Side-chain replacements in a minibinder against a bacterial alanine racemase N-terminal domain-containing protein

The target was a bacterial alanine racemase N-terminal domain-containing protein, or possibly one domain of it.

Target sequence: MPVYLDPQSLGLQPQTIIEEIDCNTIAIVIHRKSRIIMADGKKILAKAEKITNALPDRKVILKTSAPVCRKTLQYLAVNGIEISNY

Starting minibinder sequence: DYTVLAVVLILKAIFKEIIKMEGKISLATGQNIARRLRREIIRLAKRNPKLDVIADELQHLLEAESESEFFDNARDFVEWLQEEEVKVRQEINN

Computed backbone of the complex, before any changes:
Amino acid sequence: MPVYLDPQSLGLQPQTIIEEIDCNTIAIVIHRKSRIIMADGKKILAKAEKITNALPDRKVILKTSAPVCRKTLQYLAVNGIEISNY
Amino acid sequence: DYTVLAVVLILKAIFKEIIKMEGKISLATGQNIARRLRREIIRLAKRNPKLDVIADELQHLLEAESESEFFDNARDFVEWLQEEEVKVRQEINN
Repeated sequence: MPVYLDPQSLGLQPQTIIEEIDCNTIAIVIHRKSRIIMADGKKILAKAEKITNALPDRKVILKTSAPVCRKTLQYLAVNGIEISNY
Repeated sequence: DYTVLAVVLILKAIFKEIIKMEGKISLATGQNIARRLRREIIRLAKRNPKLDVIADELQHLLEAESESEFFDNARDFVEWLQEEEVKVRQEINN
């Protein structure tokens, strides 16, 4: 059973889905059909920075059902965000 | 599929013209155009489900939070349509 964190406690908007994957890893969860594009990637990184500011010892990943465009995948990777595609 | 190719070509032409209007139309105007086009694509997708992915990609334009983001997303959408055109033409020729 997934463990979800309160996004507002992390300074994030209430619709943001934050899952605790394990004691070291937090995922930003995006479930949708459309690609994750650069506009999304910038927003994801901004959210990851807020999570890291609140929980500096946690690794932040993107967990998504969506295809990720190549440019956005490279952008997230360079900025330390791994992608778990389901 | 010639229908998918026609839709891709028409949308590419429309959004290339919209991109030229950067600084001349508001976010609301651009989003109204995208919303109306998306509704038409959804209607067509009832008979051709391959068009669903195009409606999904149009949603990025409706989600833009600024004029700058809208036009960035429109340029990305045109680039994506160019890639889709290549794929669809290859499918027709095979």

All structures and binding effects described here were predicted by computation, and none was measured in an experiment.

The first design carried His60Trp in helix 3 of the binder and came out far behind the starting sequence in the prediction. His60 had hydrogen-bonded to the target's Arg32 and to the backbone of its Arg35, while resting against its Ile37. With tryptophan, no reliable bound arrangement was found. The larger ring probably could neither fit the same space nor reproduce the hydrogen bonds of histidine. The starting sequence remained the parent, meaning the best design so far and the basis for the next replacement.

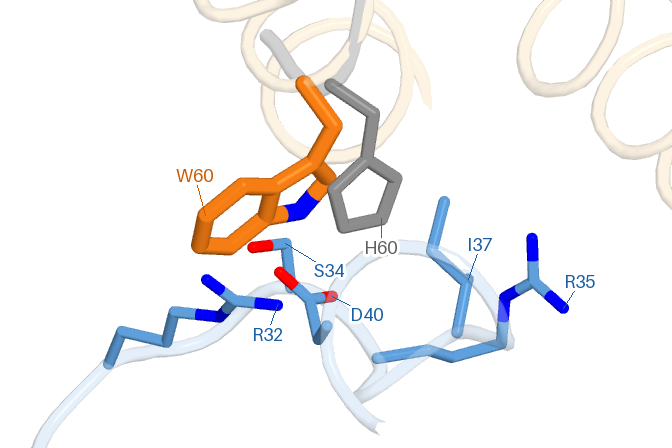
His60Trp is overlaid on the parent's pose, with the old side chain in gray, the new one in orange and target residues Arg32, Ser34, Arg35, Ile37 and Asp40 in blue. Throughout, dashed lines are the polar contacts of just the one model drawn; the text goes by what most predictions agree on, which may be fewer bonds.

Glu57Asp, also in helix 3, was predicted to impair binding severely. Glu57 had lain against target Arg35, forming a salt bridge with its side chain and a hydrogen bond to its backbone. The variant could not be placed on the target with confidence. Aspartate keeps the negative charge but is shorter by a methylene group, which suggested that reach mattered here and charge alone was insufficient.

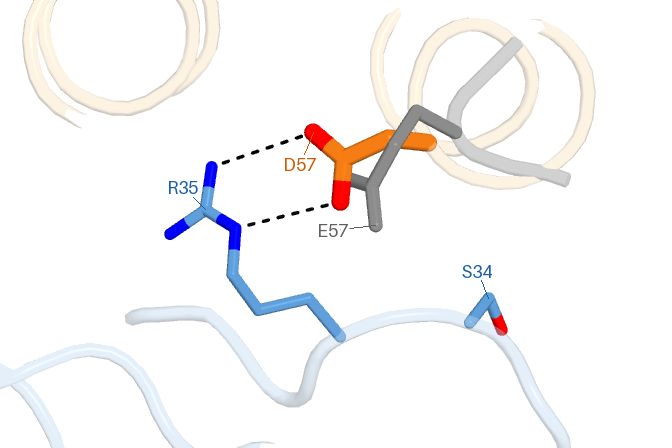
Glu57Asp is shown with target residues Ser34 and Arg35.

The same shortening elsewhere in the helix, Glu63Asp, outperformed the parent in silico. Glu63 had held its negative charge close to that of target Asp40. Asp63 no longer did so and only grazed target Lys43. Relief of repulsion was the likely benefit, and the gain came even though the binder's His60 lost its hydrogen bond to target Arg32. This design became the parent.

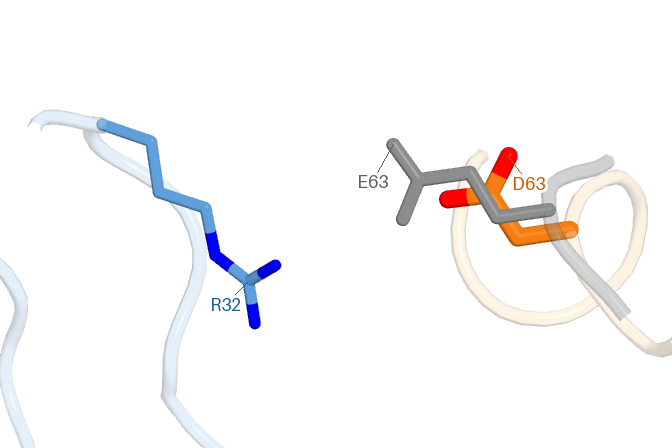
Glu63Asp is shown with target residue Arg32.

With Asp76Glu in helix 4, predicted binding was essentially unchanged. Asp76 had formed a salt bridge with target Arg35 and touched target Ile37, whereas the longer glutamate lay against target Met38. One set of contacts had apparently been traded for another of similar worth, and the parent stayed as it was.

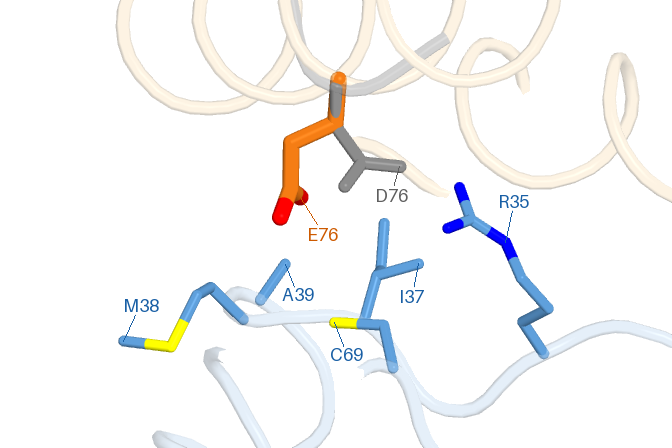
Asp76Glu appears among target residues Arg35, Ile37, Met38, Ala39 and Cys69.

Glu69Tyr, in helix 4, underperformed badly in silico. In the parent, Glu69 sat against target Ala39 and formed a salt bridge with target Lys43. The tyrosine variant gave no dependable model of the complex. A neutral aromatic ring cannot supply the charge for that bridge, which was a plausible cause, although its bulk may also have contributed.

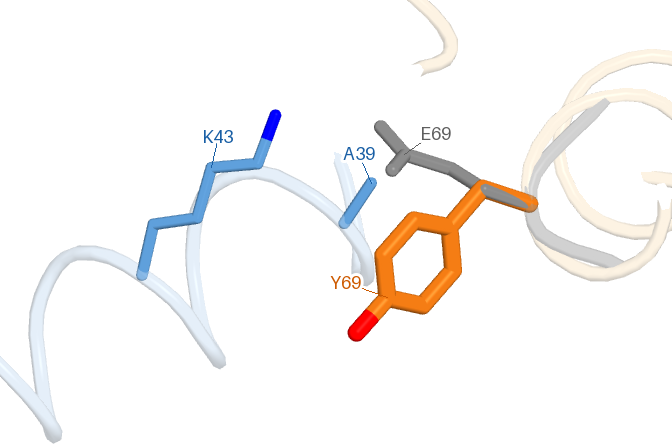
Glu69Tyr is overlaid on the parent's pose beside target residues Ala39 and Lys43.

The design with Asn73Met, again in helix 4, fell far behind the parent in the prediction. Asn73 had rested against target Ile37. Methionine might seem a natural partner for that hydrophobic side chain, yet the binder's position became uncertain. The site may have lacked room for a longer residue.

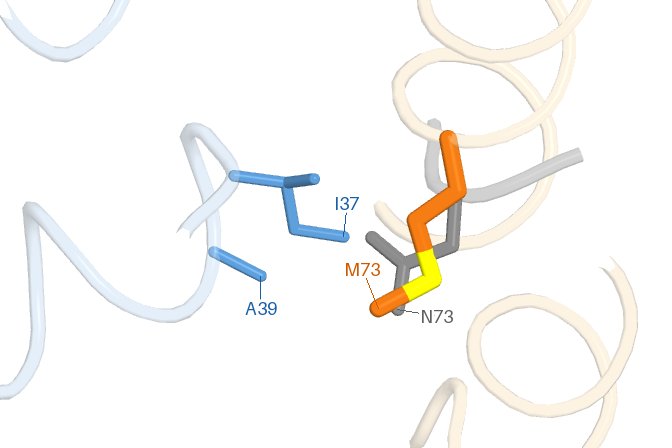
Asn73Met is shown with target residues Ile37 and Ala39.

Glu69Gln was predicted to impair binding greatly. Glutamine has nearly the shape of glutamate and could in principle still reach target Ala39, but its neutral amide cannot form a salt bridge with target Lys43. No trustworthy complex emerged. Since a similarly sized neutral residue fared as poorly as tyrosine, the negative charge appeared to be what binder position 69 needed.

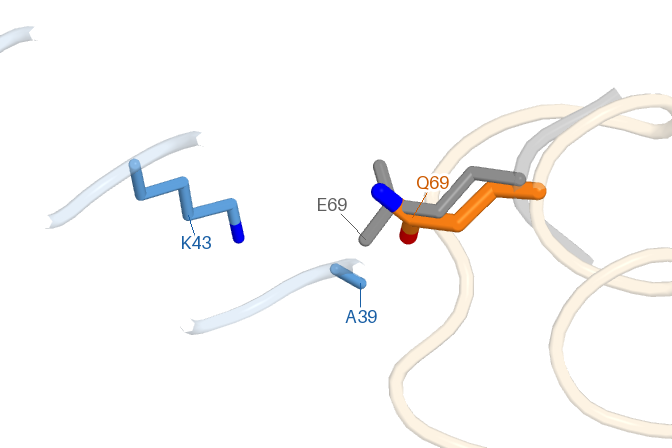
Glu69Gln is shown with target residues Ala39 and Lys43.

Asn73Thr underperformed the parent in silico. Where asparagine had packed against target Ile37, threonine made only glancing contact with that residue and with target Ala39. Its short, branched side chain seemed to fill the space less well, though the penalty was smaller than that for methionine.

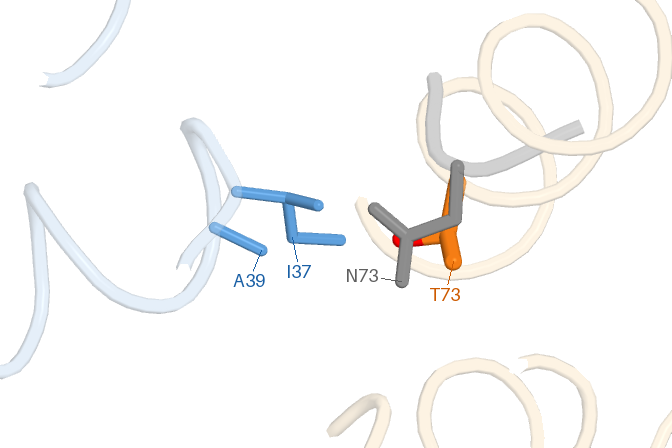
Asn73Thr appears beside target residues Ile37 and Ala39.

Further along helix 4, Glu79Trp came out behind in the prediction. Glu79 had just brushed target Lys71, and tryptophan found no lasting partner on the target. Elsewhere, binder Glu57 gained contact with target Ser34, and binder His60 recovered its hydrogen bond to target Arg32. A weak attraction to the lysine may have been lost, but the contacts did not clearly explain the result.

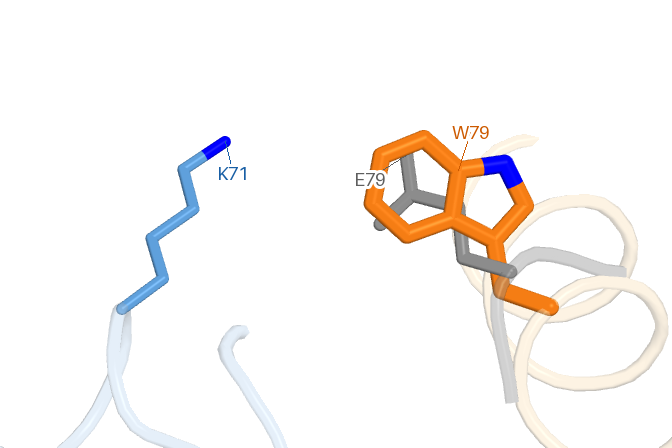
Glu79Trp is shown with target residue Lys71.

The next design combined Asp56Ala in helix 3 with Asp76Glu in helix 4 and was predicted to improve binding. Asp56 had lightly touched target Lys33 and Ser34, and alanine kept only a faint contact with Ser34. Glu76 gave up the aspartate's contacts with target Arg35 and Ile37, but lay against target Met38 and hydrogen-bonded to its backbone. In addition, binder Glu57 and His60 both settled against target Ser34, and His60 regained its hydrogen bond to target Arg32.

Asp76Glu alone had made no appreciable difference to the same parent, so Asp56Ala mattered in this pairing. It was never tried singly, however, and may have helped either independently or only together with Glu76. One possibility was that the smaller residue let helix 3 sit more snugly against the target loop. Both replacements joined Asp63 in the new parent.

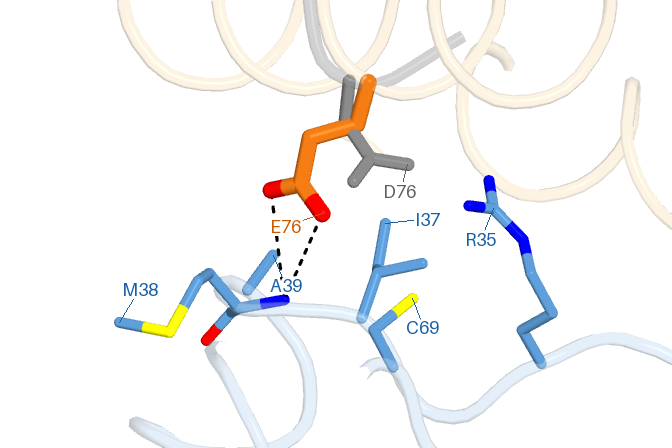
Asp76Glu from the paired design is shown with target residues Arg35, Ile37, Met38, Ala39 and Cys69.

Against this parent, Asn73Ile underperformed in silico. Isoleucine preserved the contact with target Ile37 and added one with target Ala39, so packing alone did not account for the loss. Like threonine, isoleucine branches close to the backbone, a shape that may have suited this helical position less well than that of asparagine.

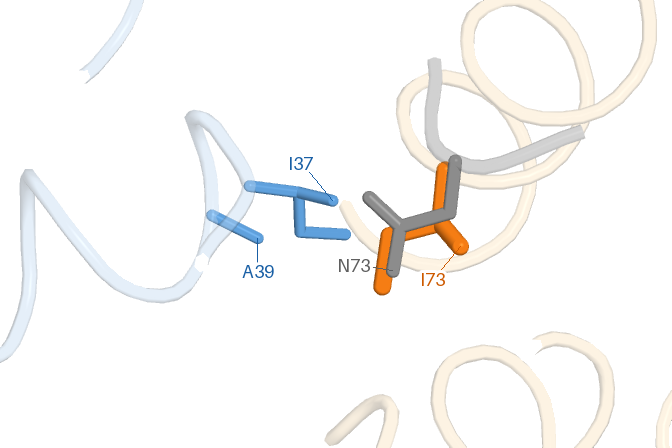
Asn73Ile is shown with target residues Ile37 and Ala39.

Pairing Asn73Ile with Ile92Leu also left the design behind the parent in the prediction. Ile73 again lay against target Ile37 and Ala39, while binder residue 92, near the end of helix 4, had no persistent target contact before or after. Binder His60 lost its hydrogen bond to target Arg32 and its packing against target Arg35. The second replacement evidently did not rescue the first, and neither was kept.

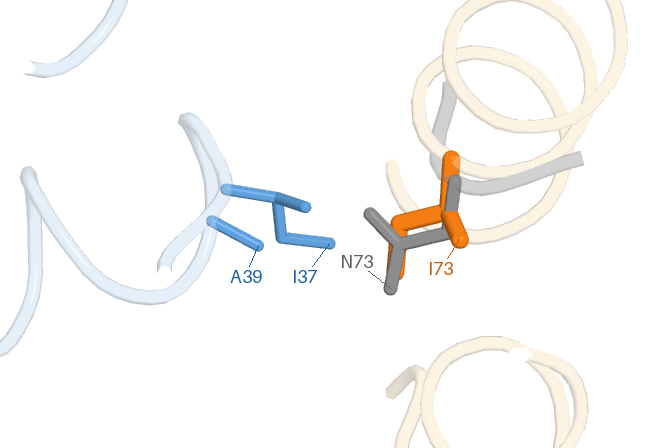
Asn73Ile from the paired design appears with target residues Ile37 and Ala39.

For Glu57Trp, the prediction was a severe impairment of binding. The parent's Glu57 lay against target Ser34 and Arg35, holding the latter through both a salt bridge and a backbone hydrogen bond. With tryptophan, the binder had no well-defined place on the target. A bulky, uncharged ring presumably could not stand in for the carboxylate in either polar interaction.

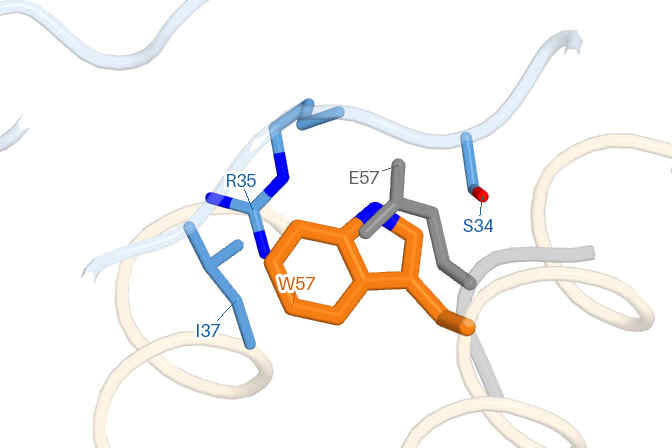
Glu57Trp is overlaid on the parent's pose with target residues Ser34, Arg35 and Ile37.

Asn73Gln underperformed by a wide margin in silico. Glutamine retains the amide of asparagine on a longer chain, yet the complex became too uncertain to show whether the contact with target Ile37 survived. Both of the longer residues tried here, methionine and glutamine, had cost more than the branched threonine and isoleucine. That pattern pointed to a tight limit on length, regardless of polarity.

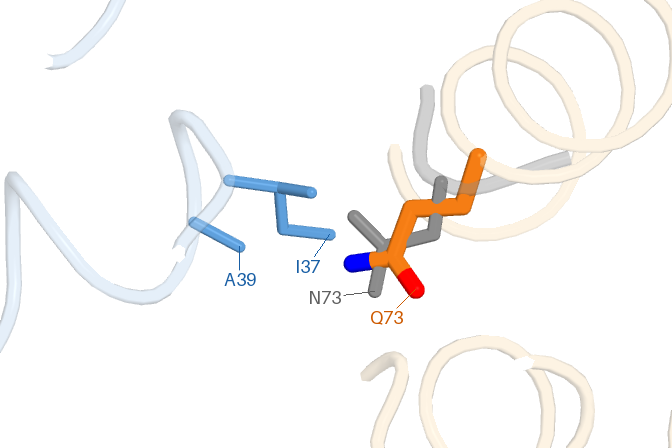
Asn73Gln is shown with target residues Ile37 and Ala39.

The Glu57His design came out far behind in the prediction. It yielded no credible bound structure to compare with the glutamate's hold on target Ser34 and Arg35. Histidine can form hydrogen bonds, but it carries no negative charge and has a different reach, so it was probably a poor partner for the arginine.

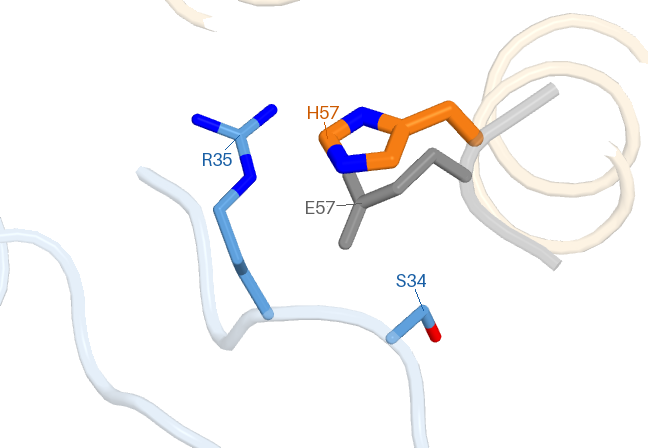
Glu57His is overlaid on the parent's pose beside target residues Ser34 and Arg35.

Together, Ala56Ile and Glu57Arg were predicted to impair binding sharply. Ala56 had only skimmed target Ser34, while Glu57 had paired with target Arg35, and the variant could not be positioned reliably. Arginine would have set a positive charge beside another, and isoleucine may have crowded the target loop. The other results at position 57 made loss of the glutamate a sufficient explanation, but the two effects were not separated.

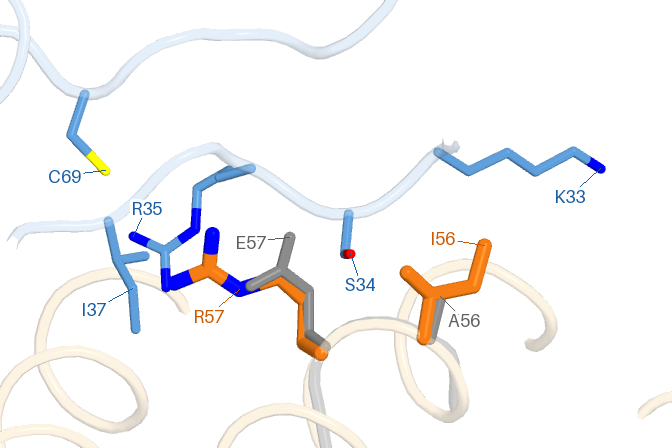
Ala56Ile and Glu57Arg are overlaid on the parent's pose with target residues Lys33, Ser34, Arg35, Ile37 and Cys69.

Leu61Phe, in helix 3, came out ahead of the parent in the prediction. Neither leucine nor phenylalanine made sustained contact with the target, and the neighboring binder residue His60 lost its packing against target Ser34 and Arg35. The contacts therefore did not explain the gain. The aromatic ring may have altered packing within the binder and so supported its binding face, but this remained conjecture. The replacement was kept.

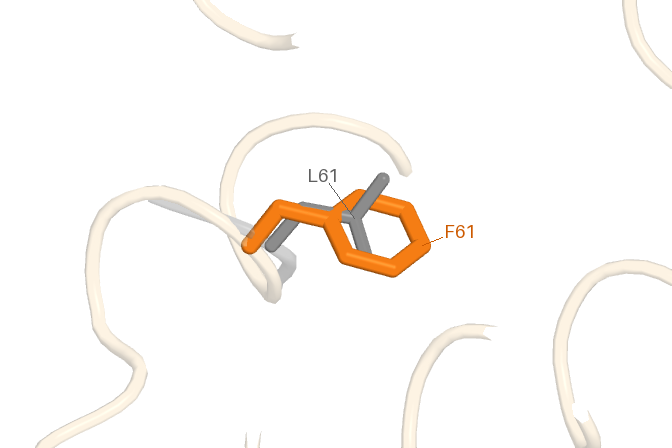
Leu61Phe is shown with no target residue near enough to be drawn.

The best design overall carried Asp56Ala, Leu61Phe, Glu63Asp and Asp76Glu. It far outperformed the starting sequence in silico, and its interface was predicted with confidence.

Final minibinder sequence: DYTVLAVVLILKAIFKEIIKMEGKISLATGQNIARRLRREIIRLAKRNPKLDVIAAELQHFLDAESESEFFDNAREFVEWLQEEEVKVRQEINN

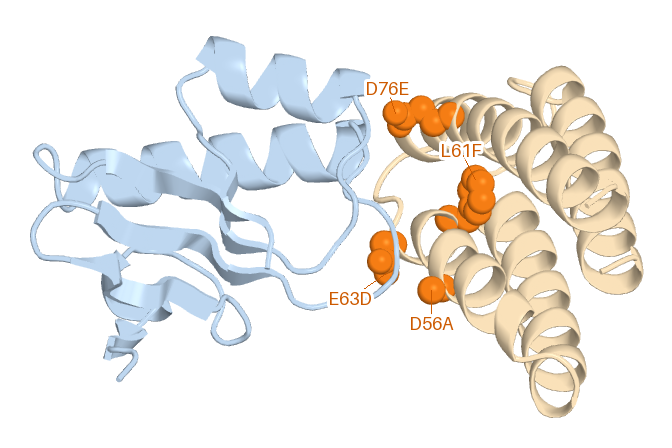
The whole final complex is shown with the target in pale blue, the binder in pale orange and the side chains that differ from the start as orange spheres.

Taken together, the predictions favored a binder whose helices 3 and 4 presented closely fitted, mostly polar side chains to the target loop from Arg32 to Ile37 and the helix that follows it. Target Arg35 was central. Binder position 57 called for glutamate, apparently for both its charge and its length, to engage that arginine's side chain and backbone. Histidine suited position 60, where it hydrogen-bonded to target Arg32 and the Arg35 backbone and rested against Ile37. Binder Trp80 also lay against Arg35, although it was never varied. In helix 4, the predictions favored a negatively charged glutamate at position 69, opposite target Lys43, and a compact asparagine at position 73, against target Ile37.

Around that core, the preferred residues were alanine at binder position 56 together with a glutamate at 76 that reached target Met38, the shorter aspartate at 63, and phenylalanine at 61, outside the contact surface. The changes to avoid were shortening or replacing the acid at 57, neutralizing position 69, putting tryptophan at 60 or 79, using longer or branched residues at 73, and extending a negative charge toward target Asp40. Added hydrophobic bulk at the interface did not improve predicted binding in any design that tried it, whereas a single methylene group could decide whether a polar residue suited its site.